# Designing a minibinder for a phage tail assembly chaperone-like domain-containing protein

Target sequence: MRYNMNDALLVWKPDSEYVIRGESYSGLEWQSSDTKPTEEEITAKVTELNNAEPMRLLRVERDKRLAACDWRASSDLTLTNDWKTYRQALRDLPASASPKLDSYAELDLSSVSFPTEPS

Starting binder: GFVKIKEEEYESDNLTAKIKIYEDPEGRFLKFETFLTFIDKDGNEKIRAIPIDYRIKNGKQELIEESSLSEEDYDDLDDEDKKLVDNLPI

Predicted starting complex, target first:
Amino acid sequence: MRYNMNDALLVWKPDSEYVIRGESYSGLEWQSSDTKPTEEEITAKVTELNNAEPMRLLRVERDKRLAACDWRASSDLTLTNDWKTYRQALRDLPASASPKLDSYAELDLSSVSFPTEPS
Amino acid sequence: GFVKIKEEEYESDNLTAKIKIYEDPEGRFLKFETFLTFIDKDGNEKIRAIPIDYRIKNGKQELIEESSLSEEDYDDLDDEDKKLVDNLPI
Repeated sequence: MRYNMNDALLVWKPDSEYVIRGESYSGLEWQSSDTKPTEEEITAKVTELNNAEPMRLLRVERDKRLAACDWRASSDLTLTNDWKTYRQALRDLPASASPKLDSYAELDLSSVSFPTEPS
Repeated sequence: GFVKIKEEEYESDNLTAKIKIYEDPEGRFLKFETFLTFIDKDGNEKIRAIPIDYRIKNGKQELIEESSLSEEDYDDLDDEDKKLVDNLPI
């Protein structure tokens, strides 16, 4: 996902009330009793959210891949060493990866070296 | 953060529309992010992101923010591509 000012406010200030007229900060009319954020604070939040998004999506995809093999770790089954190594590589992936977004603001899978599933 | 709950895709002559629908975890907001991929009058491929955001209040969707394709980009579309853009379910 790519965040704009409205997206940042929705995530950061979900209980606040406001109206946006046009596309700029000057059109932001604050209607709730809490303090209206400054333009600098909103810009910083937009930047923070956009910078964090590739890693957030990587963790979502990584968690899907872990979930797809969770049944192999059931107490009535034996998790093989190959699957233990695979699952550990998935858990370690965020520490070394530098994920990017594609043209549709989704995780660019080619930007990440996912471990290969055991046969 | 926002979670993608649905994807829809529509195609015409030289345009593809990919509609991505997001909701926040508490069900307060609904976001439509439409990606238009098309060929301009010069034969160049373009991609545009068009967000539309709703607040869910008392079980009703209230428009917060709406964007649209620029007039310049719209005017470059052929008639079938214009028809698709005009009738997107967003």

All structures and binding effects here are model predictions, and experiments might show otherwise.

## Trial 1

Q: Binder K4 forms a salt bridge with target E106, while K31 pairs with target D7 and touches M1. What follows from K to E at position 4 and K to I at position 31?

A: Predicted binding is sharply reduced, and no reliable pose emerges. Losing both positive partners of the target's acids is a likely cause.

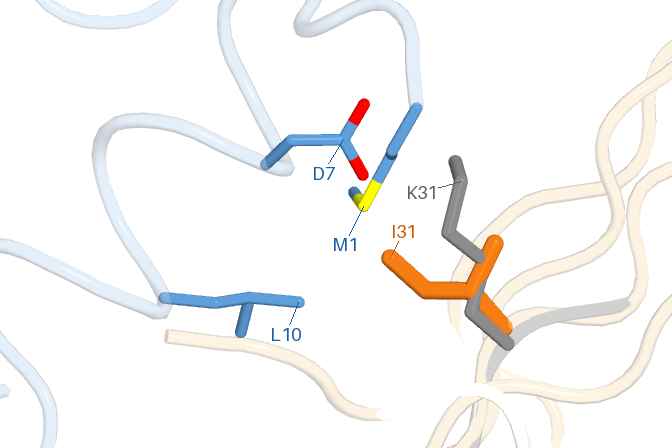
K to I at position 31, overlaid on the earlier pose near target M1, D7 and L10 (old side chain gray, new orange, target blue). The close-ups each come from a single predicted structure, whose polar contacts are dashed; a bond that most other predictions lack is treated as absent in the text.

## Trial 2

Q: Binder K20 bonds to target E106 and the Y104 backbone; F29 rests on target L10. What about K to F at position 20 and F to Y at position 29?

A: The modelled interface improves, and both mutations are kept. F20 lies against target Y104, while Y29 adds packing and a backbone hydrogen bond at target P14, which may outweigh the lost salt bridge.

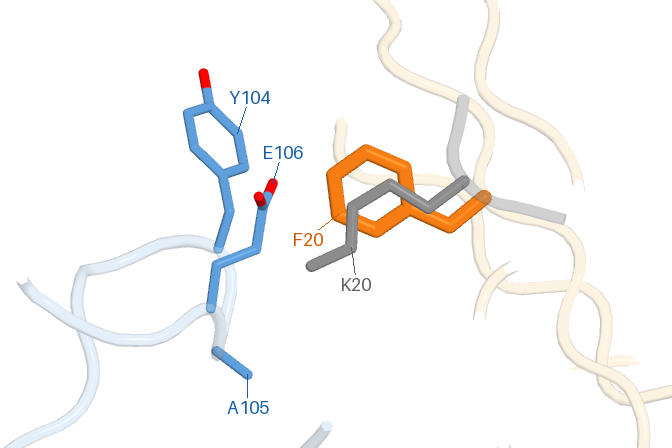
K to F at position 20, with target Y104, A105 and E106.

## Trial 3

Q: Binder Y29 holds target L10 and P14, D53 meets R21 and G22, and Q61 grazes L10. How do Y to R at position 29, D to W at 53 and Q to I at 61 fare?

A: Predicted binding is reduced. R29 bonds to the target backbone but stops packing against P14, W53 turns to target N4, N6 and D7, and I61 makes no lasting contact. The new contacts apparently fail to replace the old.

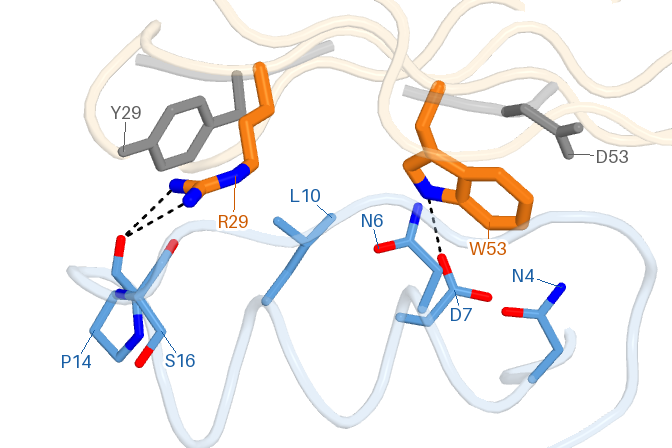
D to W at position 53 and Y to R at 29, with target N4, N6, D7, L10, P14 and S16.

## Trial 4

Q: Binder A49 has no stable target contact. What does A to W at position 49 do?

A: The modelled interface deteriorates badly. W49 reaches target R2 and N4, but binder F2 loses target Y3 and R56. The bulky ring may disturb the fit in these surroundings.

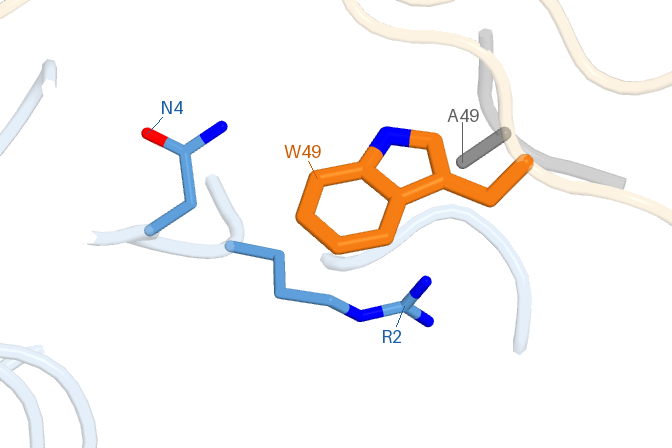
A to W at position 49, with target R2 and N4.

## Trial 5

Q: Binder F35 lies against target Y104; A49 and E65 lack lasting contacts. What if F to R at position 35, A to W at 49 and E to H at 65 come together?

A: Predicted binding is greatly improved, and all three carry forward. R35 packs against target Y104, bonds to its backbone and pairs with E106. W49 now touches target R2 and Y104, while H65 stays uninvolved. Since the tryptophan alone was harmful, its value seems to depend on the accompanying mutations.

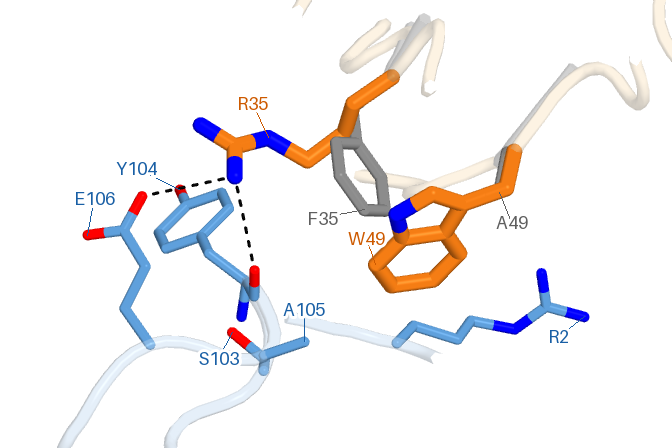
F to R at position 35 and A to W at 49, with target R2 and S103 to E106.

## Trial 6

Q: Binder R28 grips target P14 and D15, L30 brushes L10, and Y54 contacts N6, L10, Y18 and I20. What comes of R to Y at position 28, L to F at 30 and Y to N at 54?

A: The modelled interface deteriorates severely, leaving placement uncertain. Asparagine probably cannot replace the tyrosine's broad packing, and the salt bridge to target D15 is sacrificed too.

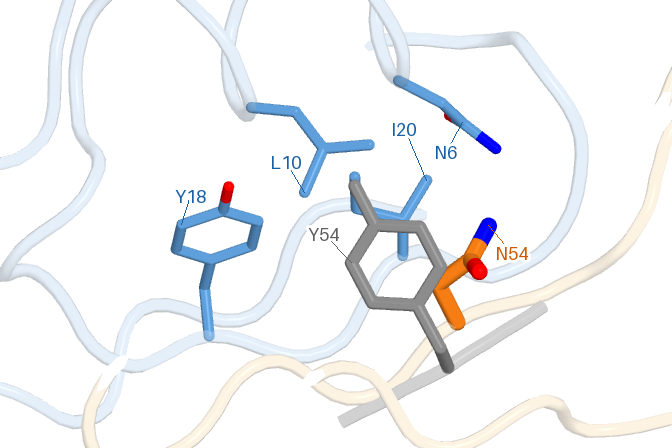
Y to N at position 54, with target N6, L10, Y18 and I20.

## Trial 7

Q: Binder K31 and R35 pair with target D7 and E106, and I47 touches S103 and Y104. What about K to E at position 31, R to E at 35 and I to H at 47?

A: Predicted binding is heavily reduced, with no dependable pose. Both glutamates would face target acids, so repulsion is plausible.

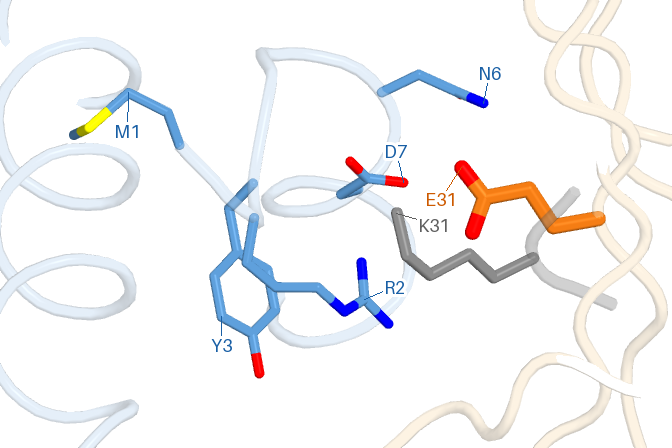
K to E at position 31, with target M1, R2, Y3, N6 and D7.

## Trial 8

Q: Binder D76, in a helix, makes no lasting target contact. Does D to N at position 76 matter?

A: Predicted binding is essentially unchanged, and D76 stays. N76 is equally uninvolved, though binder R28 and E33 each lose a hydrogen bond to the target backbone.

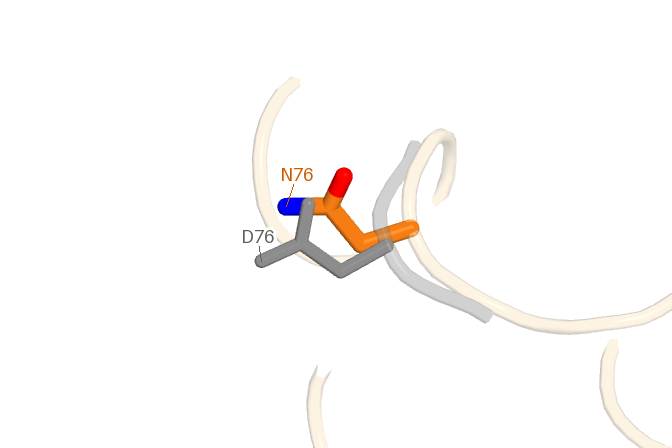
D to N at position 76, with no target residue nearby.

## Trial 9

Q: Binder F20 no longer holds a steady contact. What does F to K at position 20 bring?

A: The modelled interface improves, giving a new best design so far. K20 takes over the salt bridge to target E106 from binder R35, and probably suits this acidic spot better than an idle ring. This hints that Y29 drove the gain in trial 2, though the surroundings have since changed.

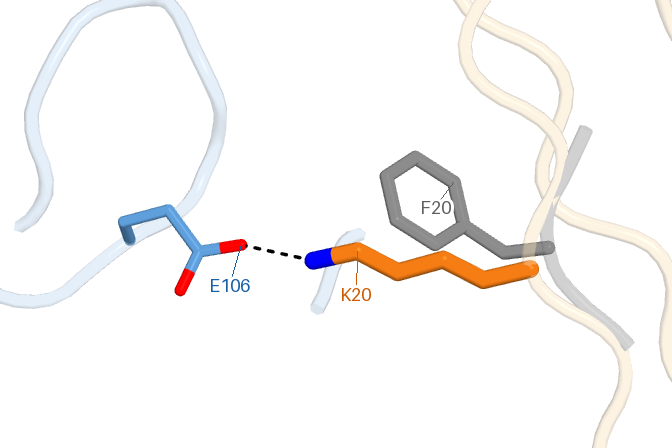
F to K at position 20, with target E106.

## Trial 10

Q: Binder K20 pairs with target E106, Y29 holds L10 and P14, and P51 rests on G22 and E23. How do K to L at position 20, Y to L at 29 and P to D at 51 fare?

A: Predicted binding is reduced, and the pose moves. L20 loses contact, L29 packs but cannot hydrogen-bond through its side chain, and D51 sits near the like charge of target D7. Each could contribute.

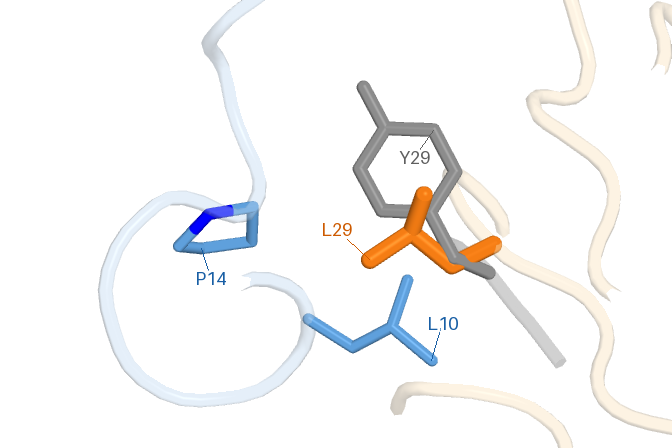
Y to L at position 29, with target L10 and P14.

## Trial 11

Q: Binder L30 and E45 skim target L10 and Y104, while I56 packs and pairs backbones with Y18. What follows from L to W at position 30, E to I at 45 and I to P at 56?

A: The modelled interface deteriorates drastically, and no trustworthy pose remains. Proline lacks a backbone NH and may break the strand pairing; the tryptophan could also crowd its neighbours.

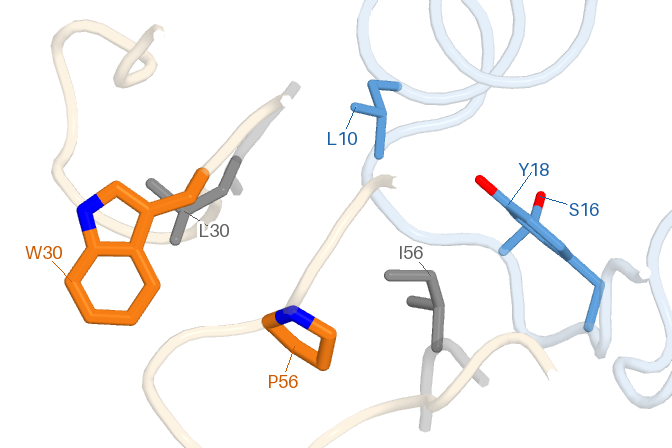
I to P at position 56 and L to W at 30, overlaid on the earlier pose near target L10, S16 and Y18.

## Trial 12

Q: Binder D24 only grazes target L10. What does D to E at position 24 change?

A: Predicted binding stays about level, and the mutation is not kept. E24 has the same charge and the same marginal contact.

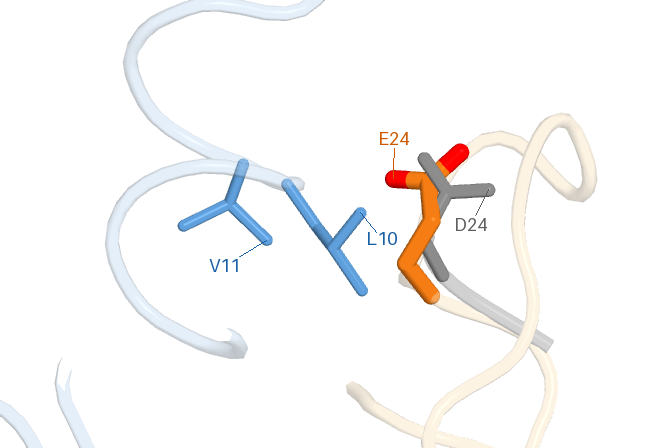
D to E at position 24, with target L10 and V11.

## Trial 13

Q: Binder R35 lies against target Y104, and P51 against G22 and E23. What about R to L at position 35 and P to H at 51?

A: Predicted binding is strongly reduced. L35 retains target Y104, but H51 merely brushes N4. The binder shifts and Y29 loses its bond to target P14, perhaps because the rigid proline helped seat the binder.

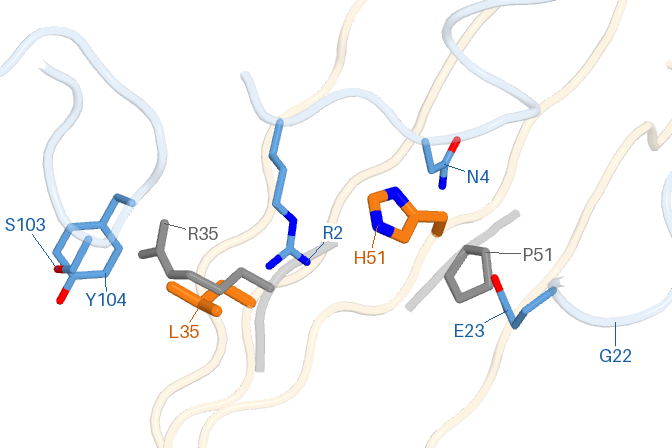
P to H at position 51 and R to L at 35, with target R2, N4, G22, E23, S103 and Y104.

## Trial 14

Q: Binder R35 and W49 share target Y104, W49 also touches R2 and A105, and D53 meets R21 and G22. How do R to E at position 35, W to F at 49 and D to S at 53 fare?

A: The modelled interface deteriorates. S53 preserves the aspartate's contacts, whereas E35 and F49 lose theirs, pointing to weaker packing around target Y104.

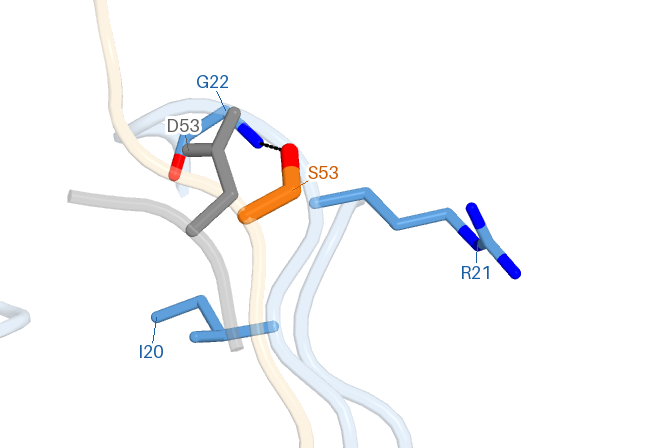
D to S at position 53, with target I20, R21 and G22.

## Trial 15

Q: Binder R35 touches target Y104, and R55 touches V19. What comes of R to W at position 35 and R to H at 55?

A: Predicted binding is much reduced. W35 reaches target R2, Y104 and A105, and H55 adds a bond to the I20 backbone. However, the pose shifts and binder Y29 leaves target P14. A second tryptophan may compete with binder W49 for the same surface.

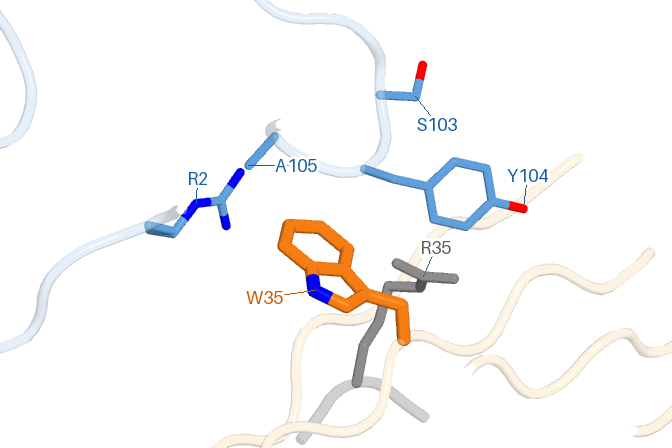
R to W at position 35, with target R2, S103, Y104 and A105.

## Trial 16

Q: Binder R28 holds target P14 and D15, P51 rests on G22 and E23, and the I52 backbone bonds to N6. What about R to P at position 28, P to Q at 51 and I to T at 52?

A: The modelled interface deteriorates steeply, with no credible placement. Losing a salt bridge while reshaping two loops may be responsible.

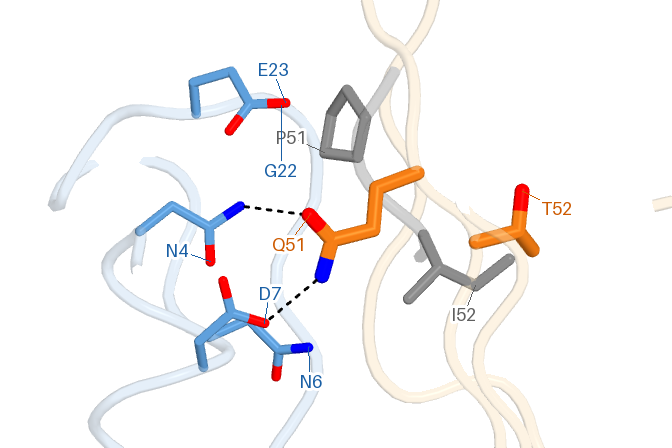
P to Q at position 51 and I to T at 52, with target N4, N6, D7, G22 and E23.

## What the predictions favor

The best design overall comes from trial 9. It carries Y29, R35, W49 and H65, with K20 restored, and its predicted binding is greatly improved over the start.

Final binder: GFVKIKEEEYESDNLTAKIKIYEDPEGRYLKFETRLTFIDKDGNEKIRWIPIDYRIKNGKQELIHESSLSEEDYDDLDDEDKKLVDNLPI

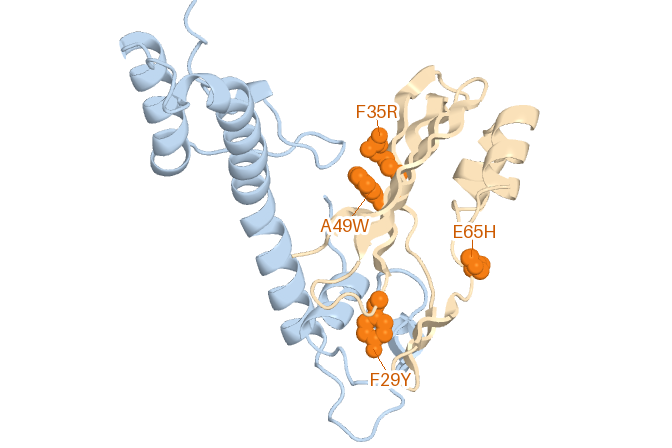
The final complex, target pale blue and binder pale orange, with side chains that differ from the start as orange spheres.

The predictions favor positive side chains at binder positions 20, 28 and 31, facing target E106, D15 and D7. They also favor tyrosine at 29 for packing and hydrogen bonding at target P14, and R35 together with W49 around target Y104. Binder Y54 and I56 supply packing and backbone pairing along the target's Y18 to I20 strand, while P51 rests on target G22 and E23.

Changes to avoid appear to be acids facing target D7 or E106, proline in the pairing strand, replacement of P51, and added bulk that disturbs the pose. Most of these were tried only in combination, so their individual costs remain uncertain.